Side-chain replacements in a minibinder for a Bradyrhizobium ankyrin repeat protein

The target is an ankyrin repeat domain-containing protein from Bradyrhizobium, or possibly one domain of it.

Target sequence: MGRGAKTQLWHEAALGLMEAIARRVKATPSLRGTHLSGPFWNACHGGQLAAAQYLFARGADLDWPAPWSGQTPLDIAEQAGRSNVVAWLLENGAIHGKRSG

The starting design is a helical minibinder of 93 residues.

Starting sequence: SKKEKERAMKIVRKVLNKLADMQDEIIADPNVSLKKQKKKLKKLLKILDKVKGVEGIVALFRKLNKKAKTVDDVYDAVSGLQMHLMEFLKKIS

Here is the predicted structure of the unmutated complex.
């Protein structure tokens, strides 16, 4: 039943479920850092600093712009009021996404 | 109505399962065809045409699928679609 490991990673990241995240990443050896950027973005959206740090260390893109909005992790963390994640992102050189219009 | 909600939830959950299968396939197989993956996502978006309330989501992800140039673009679109559909299910539950 739980064979859809990738569909739960973005959800686990948003909720900061570190044991589940680590288990899923370890269980999926073909998972690349590019596949972690969406979950990383969502961890930042959810204010989940530990999850964000874990995923970044494994190759998530600090400034990945969500294809549906163009918002970077910094953009969405600020919008959602996630002060702990915002501070950490800025310490690591995160940038805002480009604005249209 | 309650029956319309239950039908919508059933369709959306079925699509969510198939999206998970797509991601599993993309991660496991370096030789997946971009064209085939875009076609799979297009079919799933068409199934969602039957669900009232997701028209904006469907339009957005049709646009992203059309613009996808790599399999990773499709993977990212699938992830975004999963996120938006789960939010929809929470809203109507």
């Amino acid at each position: 039943m739980g064979r859809g490991a990738k569909t739960q990673l973005w959800h686990e990241a948003a909720l900061g479920l570190m044991e589940a995240i680590a288990r899923r990443v370890k269980a999926t050896p073909s998972l690349r850092g590019t596949h972690l950027s969406g979950p990383f973005w969502n961890a930042c959206h959810g204010g989940q600093l530990a999850a964000a740090q874990y995923l970044f260390a494994r190759g998530a893109d600090l400034d990945w712009p969500a294809p549906w909005s163009g918002q970077t992790p910094l953009d969405i963390a600020e919008q959602a009021g996630r002060s702990n994640v915002v501070a950490w992102l800025l310490e690591n050189g995160a940038i805002h996404g480009k604005r249209s219009g | 109505s309650k029956k319309e909600k239950e039908r919508a939830m059933k369709i959306v959950r079925k699509v969510l399962n198939k999206l998970a299968d797509m991601q599993d396939e993309i991660i496991a197989d370096p030789n997946v065809s971009l064209k085939k993956q875009k076609k799979k996502l297009k079919k799933l978006l068409k199934i969602l045409d039957k669900v009232k309330g997701v028209e904006g989501i469907v339009a957005l992800f049709r646009k992203l699928n059309k613009k996808a140039k790599t399999v990773d673009d499709v993977y990212d679109a699938v992830s975004g679609l999963q996120m938006h559909l789960m939010e929809f299910l929470k809203k109507i539950s």

The site on the target includes Trp10, His11, Thr34, His35, Gly38, Pro39, Trp41 and Asn42 in helices, and Gln8, Thr28, Ser30, Leu31, Trp64, Pro67 and Trp68 in loops. The binder faces it with helices 1, 3 and 4. Every structure and binding outcome here is a computed prediction rather than a measurement.

Each variant carries one replacement in the binder and is compared with the parent sequence, meaning the best design up to that point.

1. Q: Arg13, in helix 1, makes no steady contact with the target. Does the Arg13 to Tyr variant gain or lose predicted affinity? A: It gains predicted affinity and becomes the parent sequence. Tyr13 only grazes target Met1 and Arg3, while binder Asp72 gains a hydrogen bond to target His35. Removing a positive charge near Arg3 may help, though such light contacts cannot establish the cause.

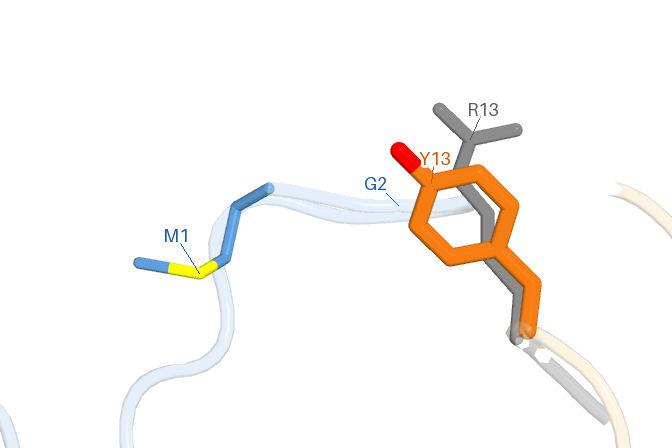
Arg13 to Tyr beside target Met1 and Gly2, with the old side chain gray, the new one orange and the target's residues blue. In every panel, a dashed line is a polar contact in that particular model; only those that persist from model to model count as bonds in the text.

2. Q: Asn17, in helix 1, brushes target Arg3. How does Asn17 to Gln affect the predicted thermodynamic favourability of binding? A: It goes down, so Asn17 stays. Gln17 keeps the amide but reaches further, brushing target Lys6 instead. Exchanging one faint contact for another does not explain the loss.

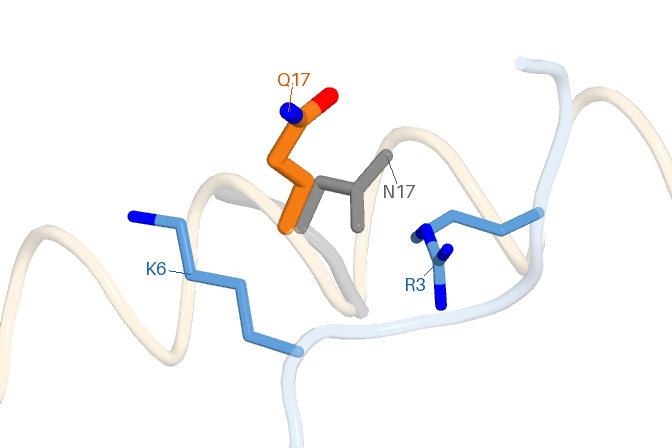
Asn17 to Gln, with target Arg3 and Lys6.

3. Q: Asp24, in helix 1, forms a salt bridge with target Lys6. Does the Asp24 to Ser variant retain, exceed or fall short of the parent's predicted binding? A: It falls far short. Ser24 hydrogen-bonds to target Gln8, and binder Asn17 to the backbone of target Gly4, but the salt bridge disappears, as does the bond from binder Asp72 to target His35. Neutral hydrogen bonds seem a poor substitute for the charge pair.

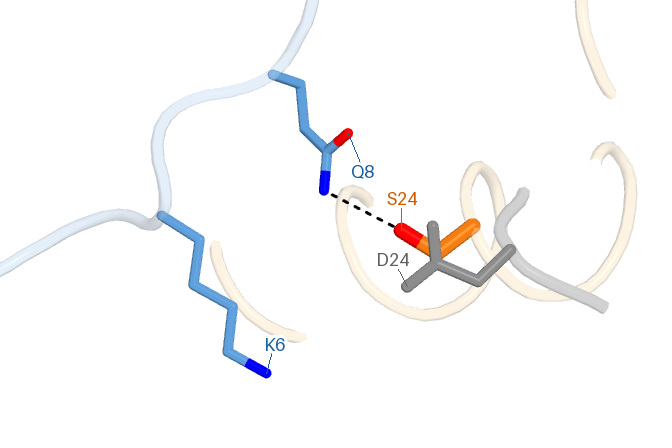
Asp24 to Ser, with target Lys6 and Gln8.

4. Q: Ala20, in helix 1, rests against target Gln8. In predicted binding, is Ala20 to Gln an improvement or a regression? A: A regression. Gln20 lies against the same residue and finds no hydrogen-bond partner. The longer polar side chain probably gives up flexibility and contact with water for little in return.

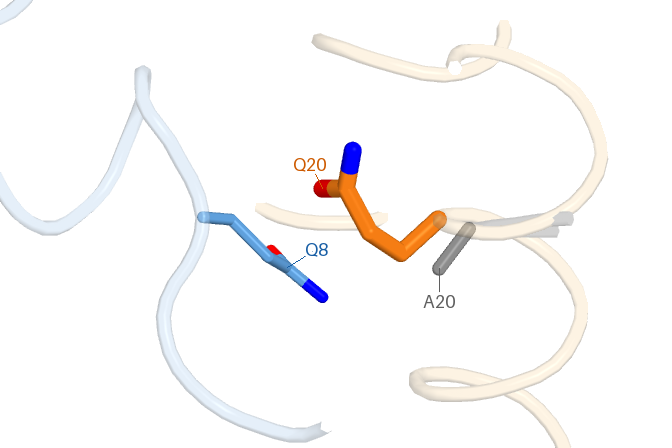
Ala20 to Gln, with target Gln8.

5. Q: Asp76, in helix 4, lies against target Trp64 and hydrogen-bonds to it. Is the Asp76 to Arg variant expected to gain or lose affinity? A: It is expected to lose a great deal. The model cannot place this variant reliably, so its contacts are unknown. Aspartate can accept a hydrogen bond from a tryptophan ring, whereas arginine is a long, positive donor that probably suits neither the chemistry nor the space.

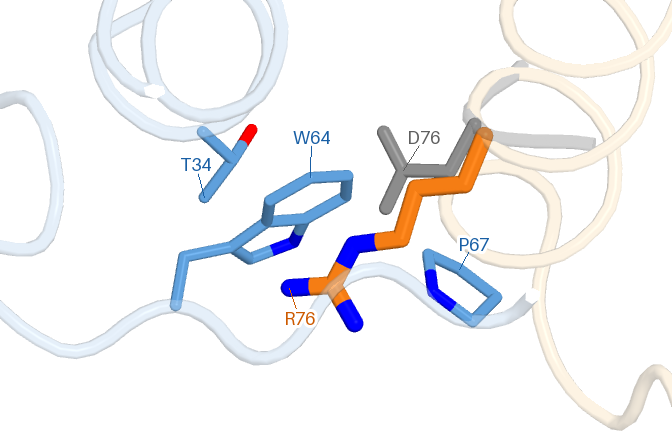
Asp76 to Arg, overlaid on the parent's pose, with target Thr34, Trp64 and Pro67.

6. Q: Leu64, in helix 3, nestles against target Pro67 and Trp68. What does Leu64 to Phe do to the computed favourability of binding? A: It drops sharply, and no dependable binding arrangement emerges. Both side chains are hydrophobic, so shape is the likely problem: a broad, rigid ring may not fit where the branched leucine does.

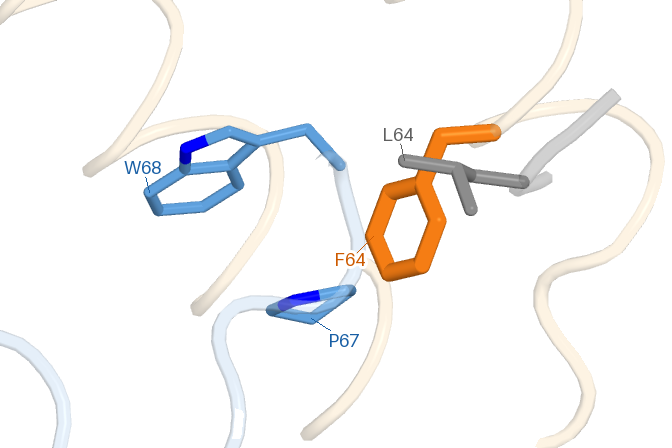
Leu64 to Phe, with target Pro67 and Trp68.

7. Q: Ile27, in helix 1, sits against target Leu31 and His35, and its backbone hydrogen-bonds to target Ser30. Does Ile27 to His retain, exceed or fall short of the parent's modelled binding? A: It falls short by a wide margin. His27 keeps the backbone bond and the Leu31 contact but leaves His35 for target Thr28. Binder Asp72 still touches target Thr34 but loses its hydrogen bond there. A flat, polar ring probably fills this spot less well than isoleucine.

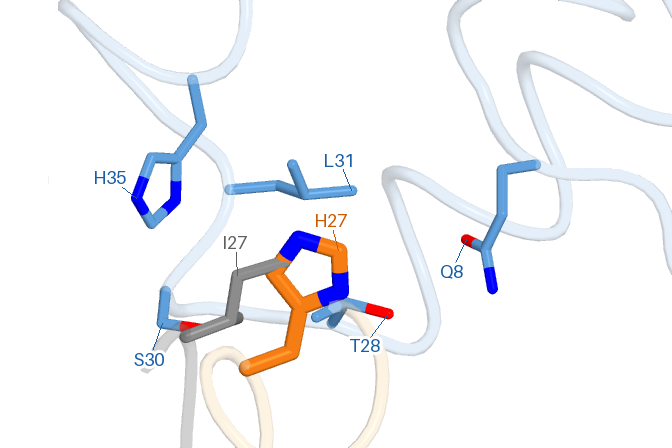
Ile27 to His, with target Gln8, Thr28, Ser30, Leu31 and His35.

8. Q: Gly80, in helix 4, makes glancing contact with target Trp68. Is Gly80 to Leu a predicted improvement or regression in binding? A: A large regression, with no trustworthy placement on the target. Leucine usually suits a helix better than glycine, but here the absence of a side chain may be what lets the helix approach Trp68.

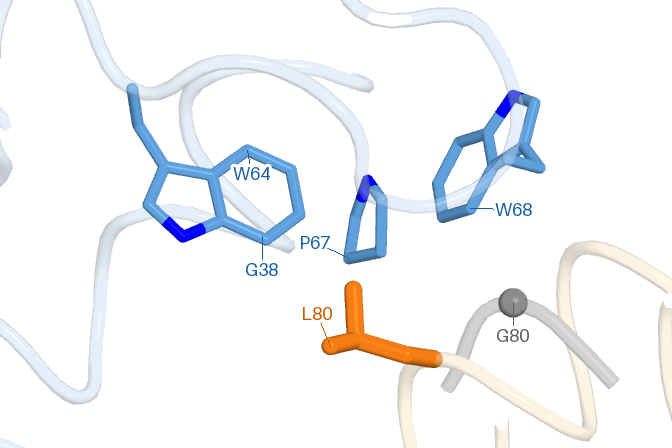
Gly80 to Leu, with target Gly38, Trp64, Pro67 and Trp68.

9. Q: Met86, in helix 4, leans on target Trp10. Does Met86 to Ile gain or lose predicted affinity? A: It loses predicted affinity. Ile86 has no steady target contact, and a new hydrogen bond from binder Tyr75 to the backbone of target His35 does not compensate. Methionine's long, flexible chain apparently reaches a ring that the shorter, branched isoleucine cannot.

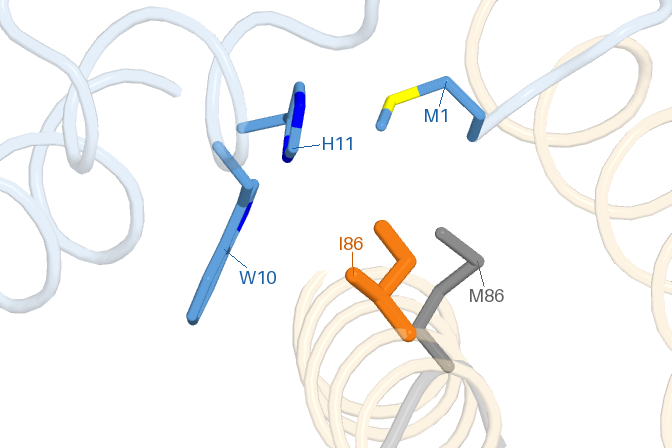
Met86 to Ile, with target Met1, Trp10 and His11.

10. Q: Ala28, in helix 1, just reaches target Ser30. How is the modelled favourability of binding affected by Ala28 to Val? A: It goes down. Val28 makes no lasting contact. Further away, binder Ser79 meets target Trp10, but binder Gln82 loses its hydrogen bond to that ring and binder Met86 loses touch with it. Valine suits helices less well than alanine and may disturb how the binder sits.

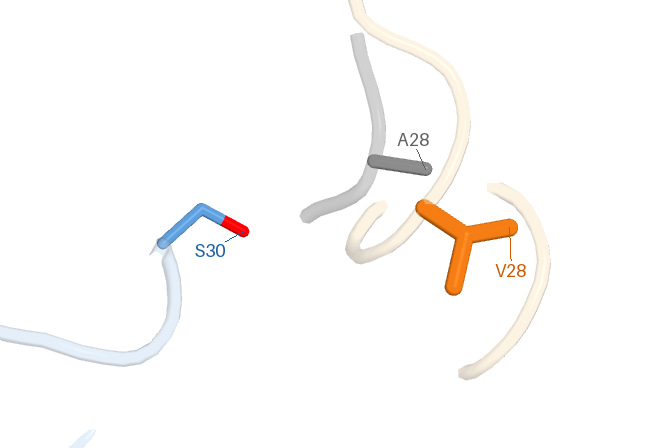
Ala28 to Val, with target Ser30.

11. Q: Ala77, in helix 4, has no regular contact with the target. Does Ala77 to Ile retain, exceed or fall short of the parent's predicted binding? A: It exceeds it, and the parent sequence now carries Tyr13 and Ile77. Ile77 also stays clear of the target, but binder Tyr75 gains a hydrogen bond to the backbone of target His35, and binder Ser79 settles against target Trp10. The effect seems indirect, perhaps through firmer packing within the binder.

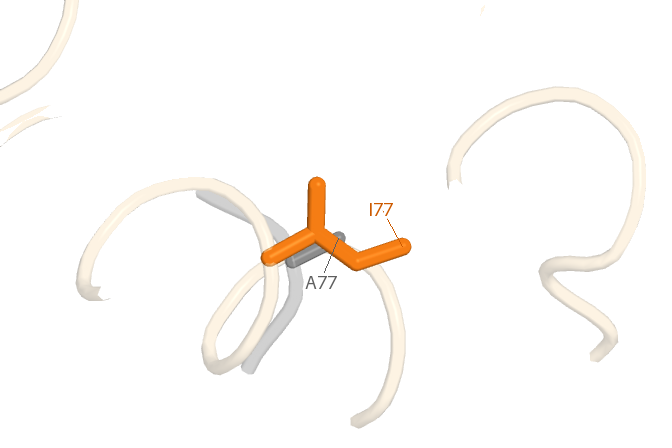
Ala77 to Ile, with no target residue near enough to be drawn.

12. Q: Tyr75, in helix 4, lies against target His35 and hydrogen-bonds to its backbone. In computed binding, is Tyr75 to Phe an improvement or a regression? A: A regression. Phe75 keeps the ring contact but lacks the hydroxyl and its bond. Binder Asp72 also loses its hydrogen bond to target Thr34, while binder Asp76 gains one to target Trp64. The hydroxyl appears useful at this polar edge.

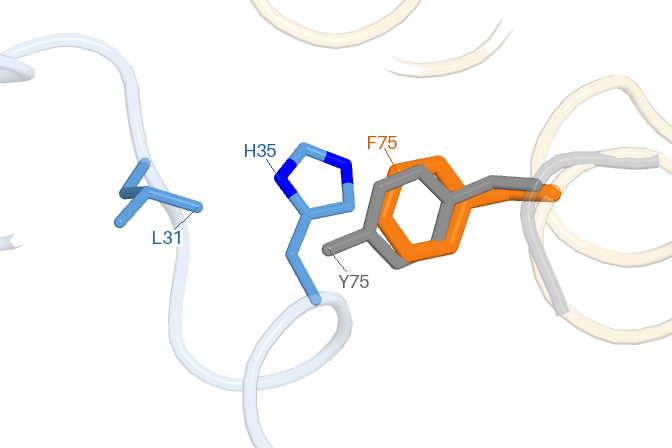
Tyr75 to Phe, with target Leu31 and His35.

13. Q: Ser79, in helix 4, touches target Trp10. Is the Ser79 to Tyr variant predicted to gain or lose affinity? A: It is predicted to lose affinity. Tyr79 contacts target Trp10, Gly38, Pro39 and Trp68, and hydrogen-bonds to Asn42 and the Gly38 backbone, while binder Asp76 bonds to target Trp64. However, the binder shifts: its Ala20 leaves target Lys6 and Gln8, and its Asp21 loses a salt bridge to Lys6. Accommodating the bulky ring seems to cost helix 1 more than helix 4 gains.

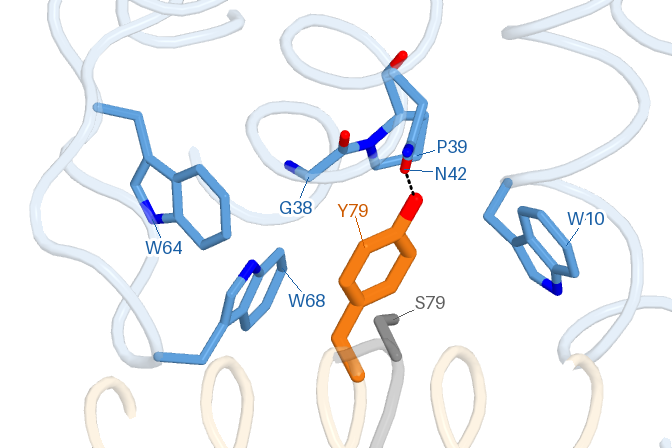
Ser79 to Tyr, with target Trp10, Gly38, Pro39, Asn42, Trp64 and Trp68.

14. Q: Gly80 still skims target Trp68 in the parent containing Ile77. How does Gly80 to Leu affect the predicted favourability of binding in this background? A: It falls steeply, and again the model finds no reliable arrangement. The repeated result supports the inference that there is too little room here for leucine.

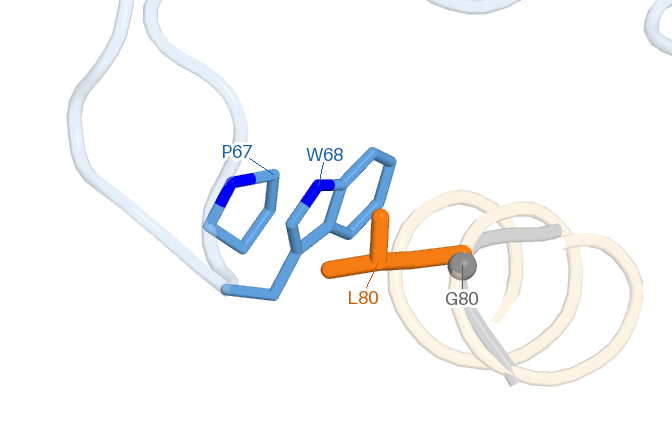
Gly80 to Leu, overlaid on the parent's pose, with target Pro67 and Trp68.

15. Q: Met83, in helix 4, fits among target Trp10, Trp41 and Trp68. Does Met83 to Tyr retain, exceed or fall short of the parent's expected binding? A: It falls far short. Tyr83 keeps Trp10 and reaches target His45 but abandons Trp41 and Trp68. Binder Gln82 loses both its packing and its hydrogen bond with Trp10, although binder Asp76 bonds to target Trp64. Methionine can probably bend to fit this aromatic cluster in a way that a rigid ring cannot.

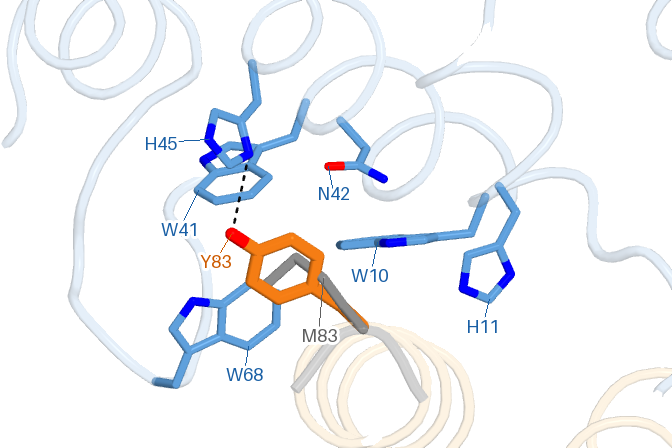
Met83 to Tyr, with target Trp10, His11, Trp41, Asn42, His45 and Trp68.

16. Q: Ala28, in helix 1, remains in light contact with target Ser30. For predicted binding, is Ala28 to Pro an improvement or a regression? A: A regression. Pro28 touches Ser30 just as lightly, so the contacts offer no explanation. Like valine, proline is less suited to this helical position than alanine, which may be the common cause.

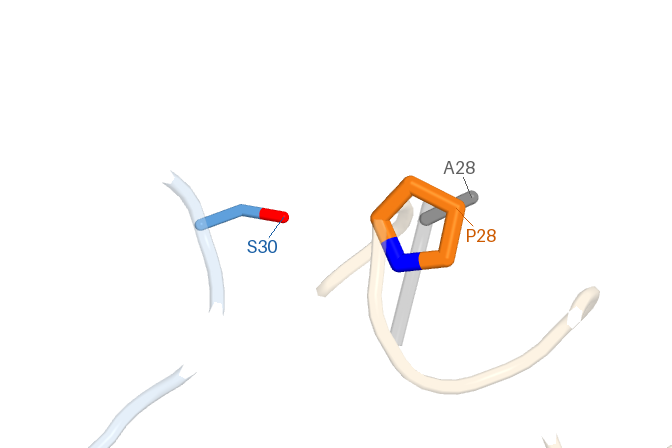
Ala28 to Pro, with target Ser30.

17. Q: His84, in helix 4, rests on target Trp68. Does His84 to Phe gain or lose computed affinity? A: It loses computed affinity. Phe84 still rests on Trp68, but binder Tyr75 loses its hydrogen bond to the backbone of target His35. The larger, nonpolar ring may nudge helix 4 without adding useful contact.

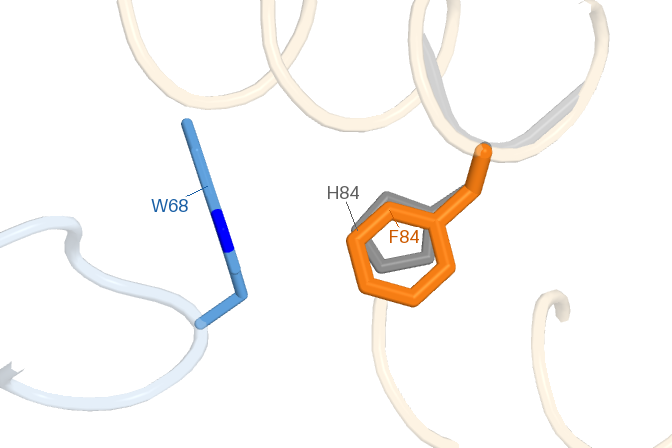
His84 to Phe, with target Trp68.

18. Q: Ser79, in helix 4, still sits against target Trp10. How does Ser79 to Glu affect the predicted favourability of binding? A: It goes up, and Glu79 is kept. It contacts target Trp10 and Gly38, while binder Asp76 hydrogen-bonds to target Trp64 and binder Met83 reaches target Asn42. Binder Tyr75 loses its bond to the His35 backbone, so that bond is evidently dispensable here. Slimmer and more flexible than tyrosine, glutamate seems to add contact without displacing the binder.

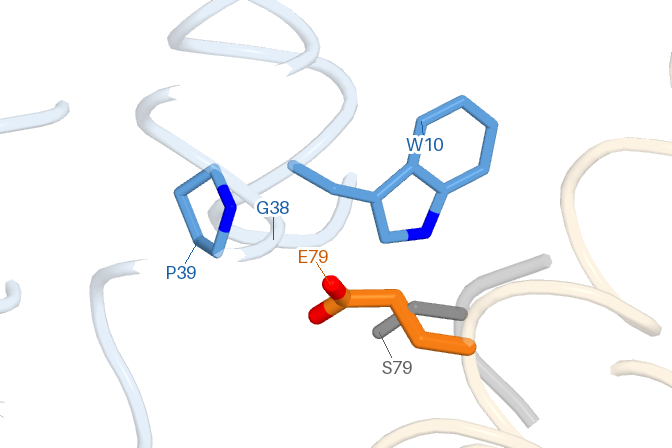
Ser79 to Glu, with target Trp10, Gly38 and Pro39.

The best design overall combines Arg13 to Tyr, Ala77 to Ile and Ser79 to Glu. Its predicted binding is far better than that of the starting design, and its interface is modelled with confidence.

Final sequence: SKKEKERAMKIVYKVLNKLADMQDEIIADPNVSLKKQKKKLKKLLKILDKVKGVEGIVALFRKLNKKAKTVDDVYDIVEGLQMHLMEFLKKIS

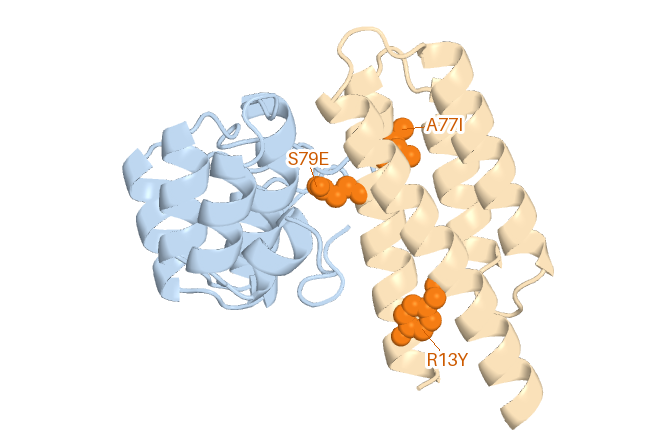
The whole final complex, with the target pale blue, the binder pale orange and the side chains that differ from the start as orange spheres.

The predictions favor a binder whose helix 4 fits closely against the target's tryptophans. Flexible Met83 lies among target Trp10, Trp41 and Trp68, while binder Glu79, Gln82 and Met86 also cover Trp10. Binder Phe61, Leu64 and His84 meet target Trp68, and Asp76 supplies a hydrogen-bond acceptor for target Trp64. Around target His35, the preferred set is binder Ile27, Asp72 and Tyr75.

Elsewhere in the binder, the predictions favor alanine at 20 and 28, glycine at 80, asparagine at 17 and aspartate at 24, although the Asp24 salt bridge is not among the final design's steady contacts. Tyr13 and Ile77 help with little or no direct contact. They disfavor larger rings at 64, 79, 83 and 84, leucine at 80, arginine at 76, histidine at 27 and a shorter, branched side chain at 86. On this target, extra contact appears worthwhile only when the rest of the binder can stay in place.